# Fitting a nanobody to a bacterial toxin

The target is a bacterial toxin, or possibly one domain of it. The site of interest is mostly helical, with a contribution from the strand and loop near the N-terminus.

Target sequence: MSDYRLIISPAARNDLKDIYQFGLRNWGASQSLRYLENLKERFWALTEQPLIGIERFELLPGMRSLPVESHIVFYQVRSKQIEIIRVLHGRQDPNRHIIK

The binder is a nanobody, with three binding loops called CDR1, CDR2 and CDR3.

Starting sequence: QVQLQESGGGLVQAGGSLRLSCTYSGQKLKTYENGWFRQAPGKERETVATIYHSGKILQYADAVKGRFTISRDNAKDTVYLEMNSLKPEDTAVYYCASTSVVDWIFGEDNWGQGTQVTVSS

A model of the two together, with the target as the first chain:
């Protein structure tokens, strides 16, 4: 078991709510739930392998990204903590959505 | 609405063992994440162990690693906490909690009423 704690930022939580609501409108509840469960499972996997994502230090110090399905998970690795900063669709510009 | 009921608490001497059970009703357990939490008098509630709906163990608190084991039995709609090598500092009210993925996103957890565990020196 990893000693890393998992933190979901308020912005990332809102991103997840938006993804769920979008999925409800376009794919139905069952597929939306499976998609969110997959995202959540990947967040927990990051606590096991914090450095698996691509370094994105140009966005913020310690920032990494990991593609998951149609989205990219942006997270920071700190001492014993993984913080999910944003979950952006692959077509979104991270420079416009990540607060420096 | 899902209901959670803890059982198996009690008084035990240091070095002893207890098995806590959290029985689920209202909906089936298999799609829920579960956790055991504890609160000692005058302290904040802390995570003891969490388990994913697949059976994958997500975390243990450092203080209980190697001594406690979380498990689930979906056929009985029950989550267990096996507690071995108990210490007086393990004395607390133990709560189980469950979350679906939707509950997780909206910050809505389901909690039991708690069961007292007291470890005498």
């Amino acid at each position: 078991m990893s000693d890393y704690r998992l933190i979901i930022s308020p912005a990332a939580r809102n991103d997840l709510k938006d993804i769920y609501q979008f999925g409800l409108r376009n794919w139905g509840a069952s597929q939306s739930l499976r998609y969110l469960e997959n995202l959540k499972e990947r967040f927990w996997a990051l606590t096991e392998q914090p450095l698996i994502g691509i370094e994105r230090f140009e966005l913020l110090p310690g920032m990494r990204s990991l593609p998951v399905e149609s989205h990219i998970v942006f997270y920071q690795v700190r001492s014993k903590q993984i913080e999910i900063i944003r979950v952006l669709h692959g077509r979104q510009d991270p420079n416009r959505h990540i607060i420096k | 609405q899902v209901q959670l009921q803890e059982s198996g608490g009690g008084l035990v001497q240091a070095g002893g063992s207890l098995r806590l059970s959290c029985t689920y009703s209202g909906q089936k357990l298999k799609t829920y994440e579960n956790g055991w939490f504890r609160q000692a008098p005058g302290k904040e509630r802390e995570t003891v162990a969490t388990i994913y709906h697949s059976g994958k163990i997500l975390q243990y608190a450092d203080a209980v690693k190697g001594r406690f084991t979380i498990s689930r039995d979906n056929a009985k709609d029950t989550v267990y906490l096996e507690m071995n090598s108990l210490k007086p500092e393990d004395t607390a009210v133990y709560y189980c909690a469950s979350t679906s993925v939707v509950d997780w996103i909206f910050g809505e957890d389901n909690w039991g009423q708690g069961t007292q565990v007291t470890v005498s020196s």

Numbering runs sequentially along each chain rather than by an antibody scheme. All structures and binding effects here, however plausible, are computed predictions and have not been measured.

Each mutant is compared with the parent sequence, meaning the best design so far. The starting nanobody has no reliable predicted position on the toxin, so its residues have no contacts we can assign.

## The three binding loops

Would Y52A in CDR2, together with F106L in CDR3, disrupt binding to the target?

Result: No, predicted binding looks undisturbed, and the parent sequence stays. The mutant also lacks a settled pose, so contacts offer no explanation.

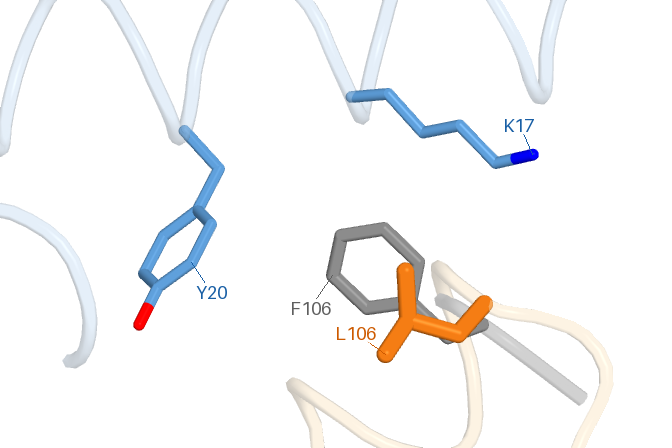
Binder change F106L, with the old side chain in gray, the new one in orange and target residues K17 and Y20 in blue. Here and below, any dashes link polar atoms that lie close in one sampled model; the text goes by what most predictions agree on, which may be fewer bonds.

Would E33Q, which turns a CDR1 acid into an amide, be a gain or a loss?

Result: A predicted loss. The two side chains are similar in size, which suggests that the negative charge matters.

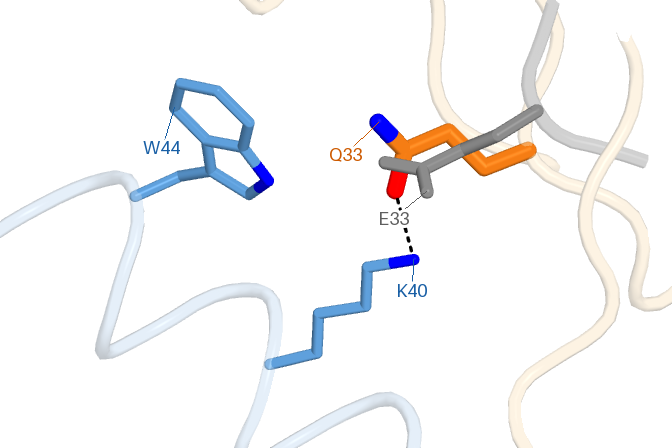
Binder change E33Q beside target K40 and W44.

With Q59F in CDR2 and V101H and W104D in CDR3, would the binder hold the target more firmly?

Result: No, less firmly, according to the prediction. Trading a large aromatic for a small acid may be costly, but there is no dependable pose to check.

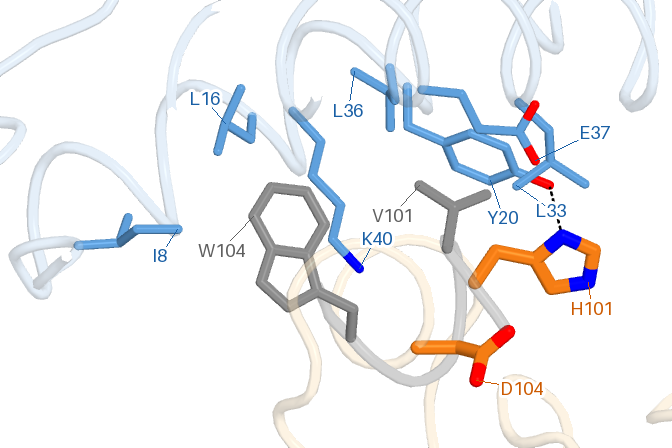
Binder changes W104D and V101H near target residues including I8, L16, L36 and K40.

Do E33Q, H53R, L58G and G107E, spread over all three loops, make the binder less effective?

Result: Yes, it is predicted to be less effective. E33Q already hurts alone, so we learn little about the other three.

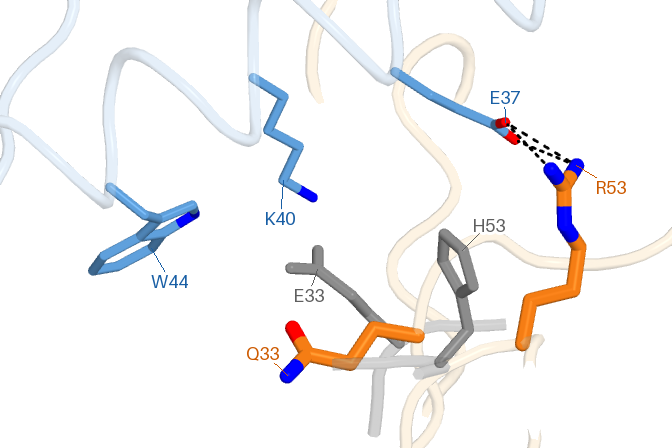
Binder changes H53R and E33Q with target E37, K40 and W44.

## CDR2, its neighbors and the helix bearing target W44

Is the mutant with Y52R and S54R a stronger binder than the parent sequence?

Result: Yes, it is predicted to be stronger, and it becomes the parent sequence. A well-defined pose appears, with R52 against target W44 and R54 against target E41. Arginine suits both aromatic rings and acidic surfaces, so either change could be responsible.

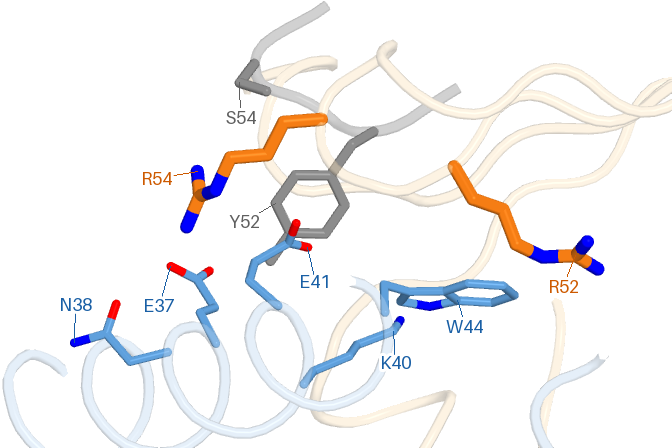
Binder changes Y52R and S54R with target E37, N38, K40, E41 and W44.

Binder R52 now rests on target W44, V101 on target L33, L36 and E37, and F106 on target K17 and Y20. Are R52L, V101S and F106D likely to strengthen binding?

Result: No, they probably weaken it greatly. The pose becomes uncertain, perhaps because two hydrophobic contacts turn polar just as the arginine is removed.

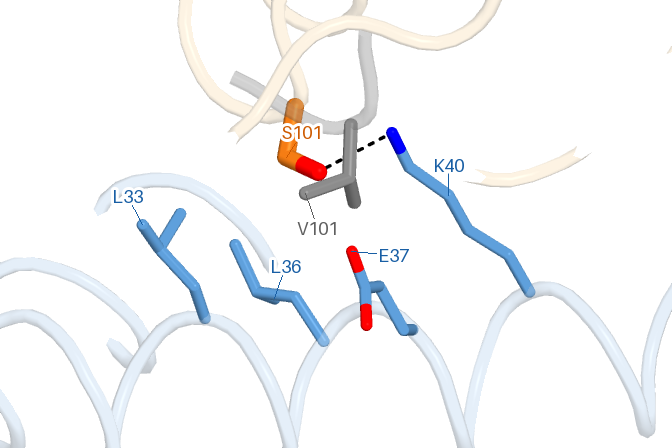
Binder change V101S among target L33, L36, E37 and K40.

Binder E33 forms a salt bridge with target K40 and a hydrogen bond to target W44, while binder V102 and F106 both touch target Y20. Would E33N, V102I and F106L disrupt binding?

Result: Yes, predicted binding suffers, and no clear pose remains. Losing the salt bridge is a plausible cause, in line with E33Q.

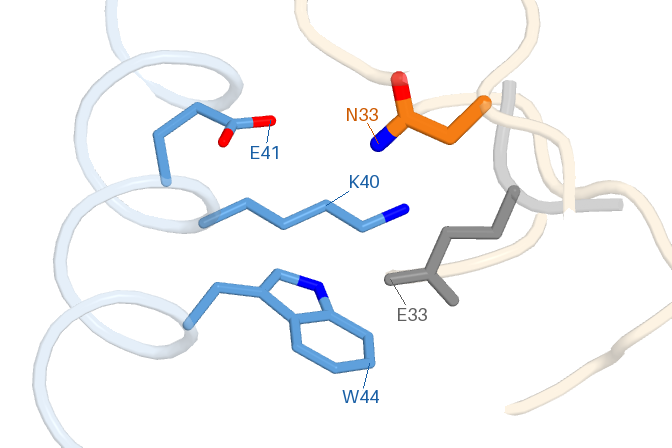
Binder change E33N with target K40, E41 and W44.

Binder R52, H53 and I57 all lie against target W44, and H53 also hydrogen-bonds to target E41. Would R52S, H53F and I57V be a gain or a loss?

Result: A computed loss, with the nanobody no longer reliably placed. Two shorter side chains may cover the tryptophan less well, and phenylalanine cannot replace histidine's hydrogen bond.

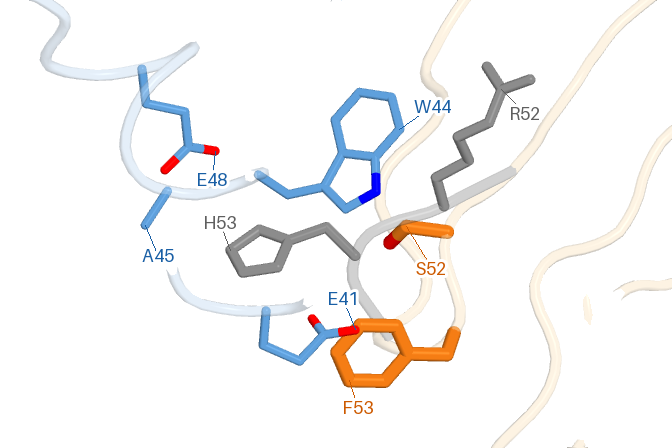
Binder changes H53F and R52S, overlaid on the parent's pose, with target E41, W44, A45 and E48.

## CDR3 and the two target helices

Binder V102 touches target Y20, and F106 touches target K17 and Y20. Binder I105 sits among target L16, K17 and L36, with a backbone hydrogen bond to target R13. With V102L, I105L and F106Y, would the binder hold on more firmly?

Result: Yes, more firmly in the model, and all three carry forward. L102 now also reaches target L33, and L105 keeps the same packing partners. Y106 retains target K17 and trades Y20 for a hydrogen bond to Q21. A better overall fit may outweigh the loss of the R13 bond and of binder E33's packing against target W44.

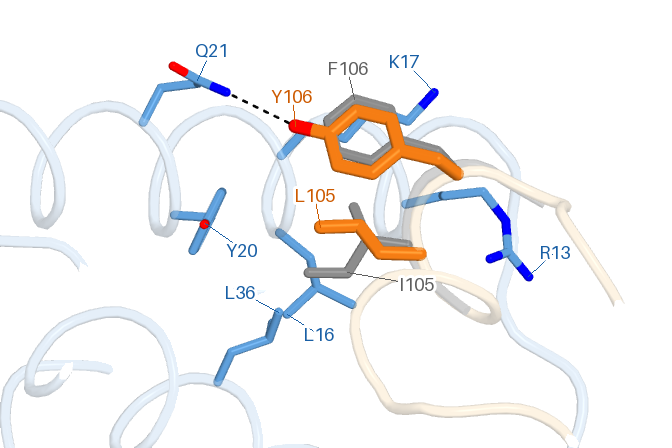
Binder changes I105L and F106Y with target R13, L16, K17, Y20, Q21 and L36.

Binder E33 still bonds with target K40 and W44, and I57 lies against target W44 and E48. Do E33L and I57L make the binder less effective?

Result: Yes, far less effective by prediction, and the pose is unresolved. Leucine can make neither of glutamate's polar bonds, though the altered branching at position 57 may also contribute.

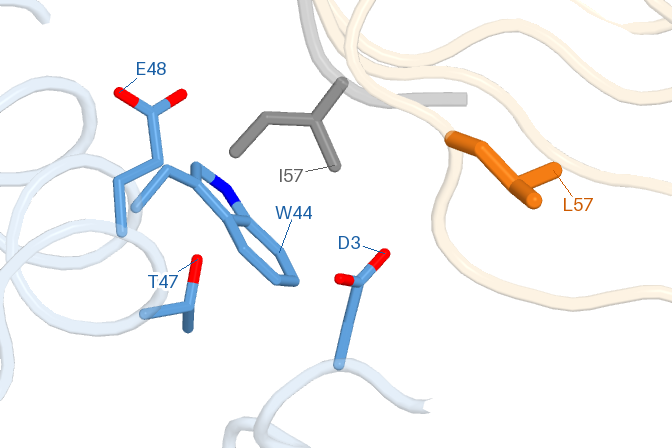
Binder change I57L near target D3, W44, T47 and E48.

## The rim of the interface and the patch around target K40

Neither G107 nor D109 in CDR3 touches the target consistently. Is the mutant with G107Q and D109L a stronger binder?

Result: Yes, it is computed to be stronger, and both changes stay. Q107 meets target R13 and binder L105 picks up target Y20, while L109 makes no lasting contact. The added packing may explain the gain, even though binder E33 now sits near the like-charged target E41.

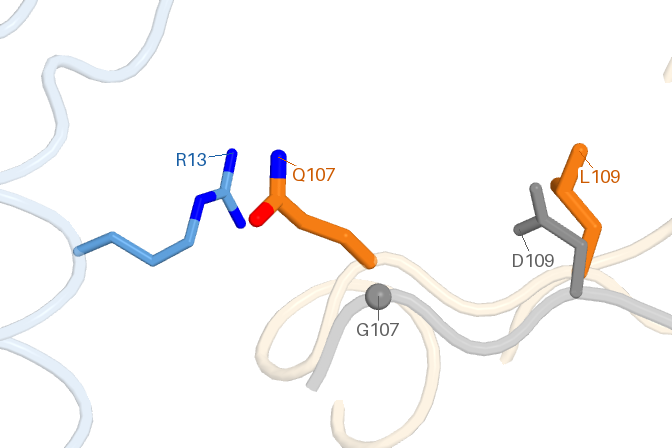
Binder changes G107Q and D109L with target R13.

Binder L58 has no regular partner on the toxin. Is L58T likely to strengthen binding?

Result: No, it probably weakens it. T58 finds no partner either, but binder E33 loses its hydrogen bond to target W44, and binder H53 lets go of target E41. The effect seems indirect, perhaps through the shape of CDR2.

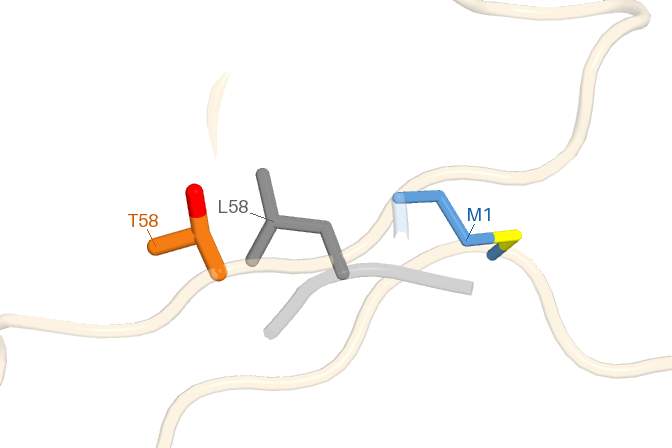
Binder change L58T with target M1.

Binder K28, G55 and L58 make no sustained contact, while E33 bonds with target K40 and W44. Would K28T, E33D, G55S and L58T disrupt binding?

Result: No, they enhance predicted binding, and all four join the parent sequence. D33 keeps the salt bridge to target K40, although it loses W44 and lies near the acids E37 and E41. S55 hydrogen-bonds to target E41 through both backbone and side chain. Binder H53 moves from target E41 and W44 to E37, and binder R52 nears the like-charged target K40. The new hydrogen bonds may offset these costs and that of L58T, which is unfavorable alone.

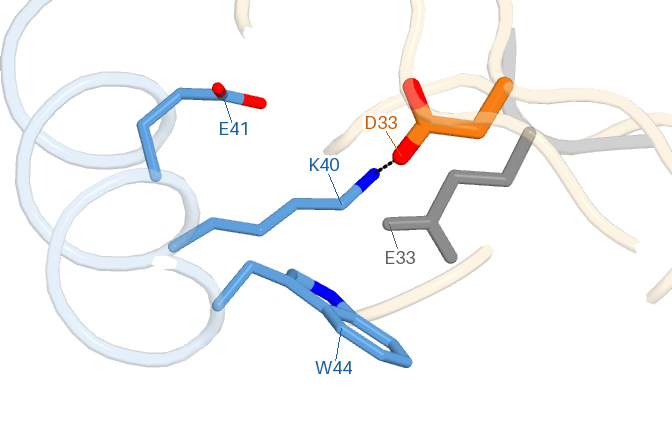
Binder change E33D with target K40, E41 and W44.

D103 in CDR3 has no stable contact with the target. Would D103Q be a gain or a loss?

Result: A predicted gain, and the change is kept. Q103 has no stable contact either. Binder R52 is no longer close to target K40, and binder V101 leaves target L33, but these shifts do not clearly explain the improvement.

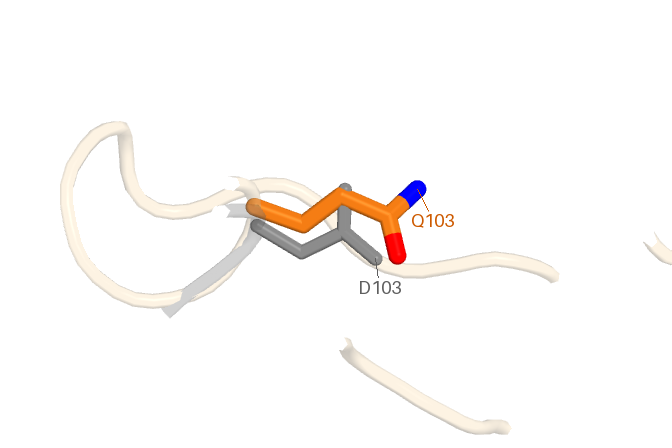
Binder change D103Q, with no target residue near enough to draw.

## The hydrophobic patch and the surroundings of target W44

Binder W104 nestles among target I8, L16, K40 and F43, with a backbone hydrogen bond to R13. Binder Q59 touches target W44 and hydrogen-bonds to the backbone of target Y4. With Q59L and W104H, would the binder hold on more firmly?

Result: No, much less firmly in the prediction. H104 keeps only the backbone bond, L59 merely grazes target S2, Y4 and R5, and binder L105 exchanges packing with target Y20 for R13. Histidine is probably too small and polar for this patch, and leucine lacks glutamine's hydrogen-bonding amide.

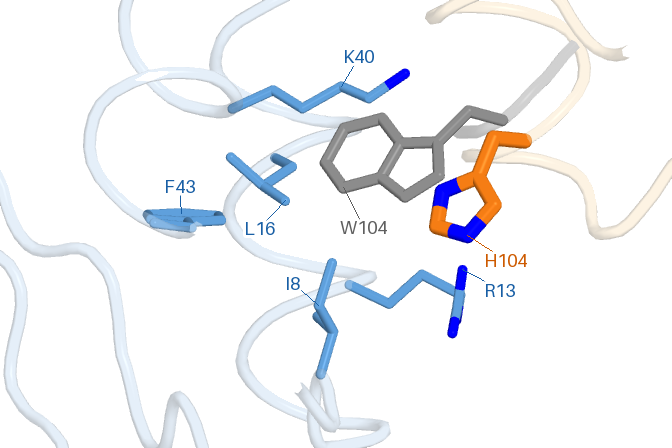
Binder change W104H among target I8, R13, L16, K40 and F43.

Binder S55 bonds to target E41, I57 contacts target W44 and E48, and L105 sits against target L16, K17, Y20 and L36. Do S55P, I57L and L105R make the binder less effective?

Result: Yes, it is expected to be far less effective, with no trustworthy pose. Arginine would bring charge into a largely hydrophobic spot flanked by target R13 and K17, while proline lacks serine's hydroxyl and backbone NH. Any of the three changes could contribute.

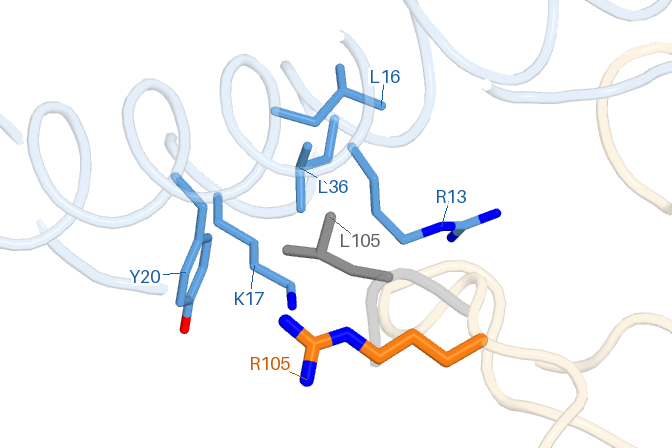
Binder change L105R, overlaid on the parent's pose, with target R13, L16, K17, Y20 and L36.

Binder R52 and I57 both lean on target W44, with I57 also reaching target E48. Is the mutant with R52T and I57P a stronger binder?

Result: No, it is predicted to be weaker. T52 has no consistent contact, and P57 only brushes target M1. Binder T58 moves onto target W44, but binder R54 loses target E37 and N38, and S55 loses its backbone bond to target E41. This pattern suggests that CDR2 has shifted.

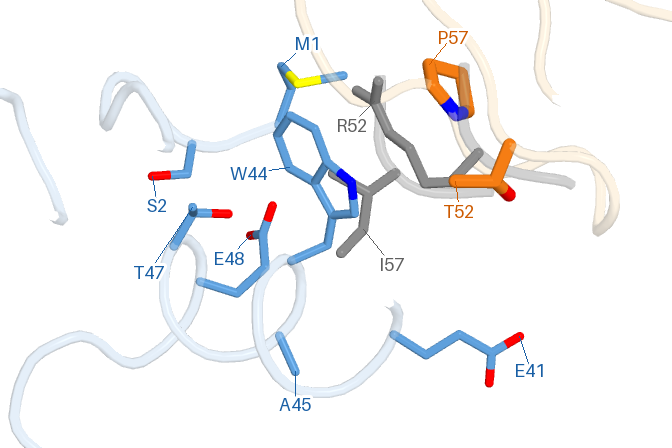
Binder changes I57P and R52T near target residues including M1, E41, W44 and E48.

## The whole interface

The best design is the parent sequence established by D103Q. It carries K28T, E33D, Y52R, S54R, G55S, L58T, V102L, D103Q, I105L, F106Y, G107Q and D109L. Its modelled interface is well defined, and its predicted binding is far better than the starting nanobody's.

Final sequence: QVQLQESGGGLVQAGGSLRLSCTYSGQTLKTYDNGWFRQAPGKERETVATIRHRSKITQYADAVKGRFTISRDNAKDTVYLEMNSLKPEDTAVYYCASTSVLQWLYQELNWGQGTQVTVSS

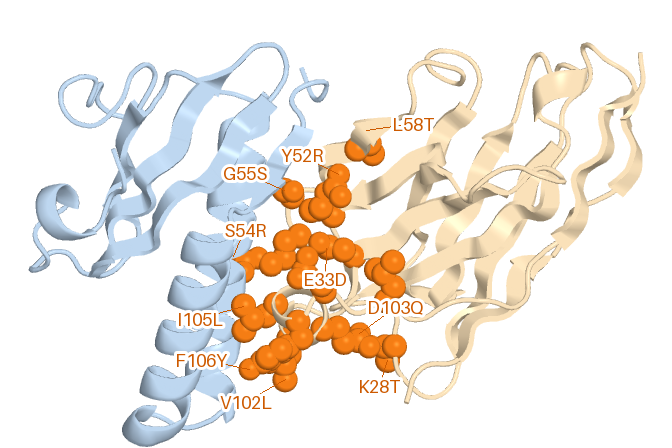
The final complex, with the target in pale blue, the binder in pale orange and side chains that differ from the start as orange spheres.

What does this toxin want from a binder? Most changes come in groups, so the preferences at single positions are largely inferred.

In CDR3, the predictions favor hydrophobic side chains. The large ring of W104 covers target I8, L16 and F43, while V101, L102 and L105 together cover target Y20, L33 and L36. At the edge, binder Y106 and Q107 rest against target K17 and R13.

Along the helix bearing target W44, they favor an acid at binder position 33 to pair with target K40. They also favor hydrogen-bond donors at binder positions 53 to 55, facing target E37, N38 and E41. Binder R52, I57 and Q59 surround W44 itself, with Q59 also bonding to the backbone of target Y4.

The predictions argue against neutralizing binder position 33, shrinking W104, putting polar or charged side chains at 101 or 105, replacing R52 or I57, and introducing proline into CDR2. They also call for care at positions such as 58 and 103, where a change can alter computed binding without any lasting contact with the toxin.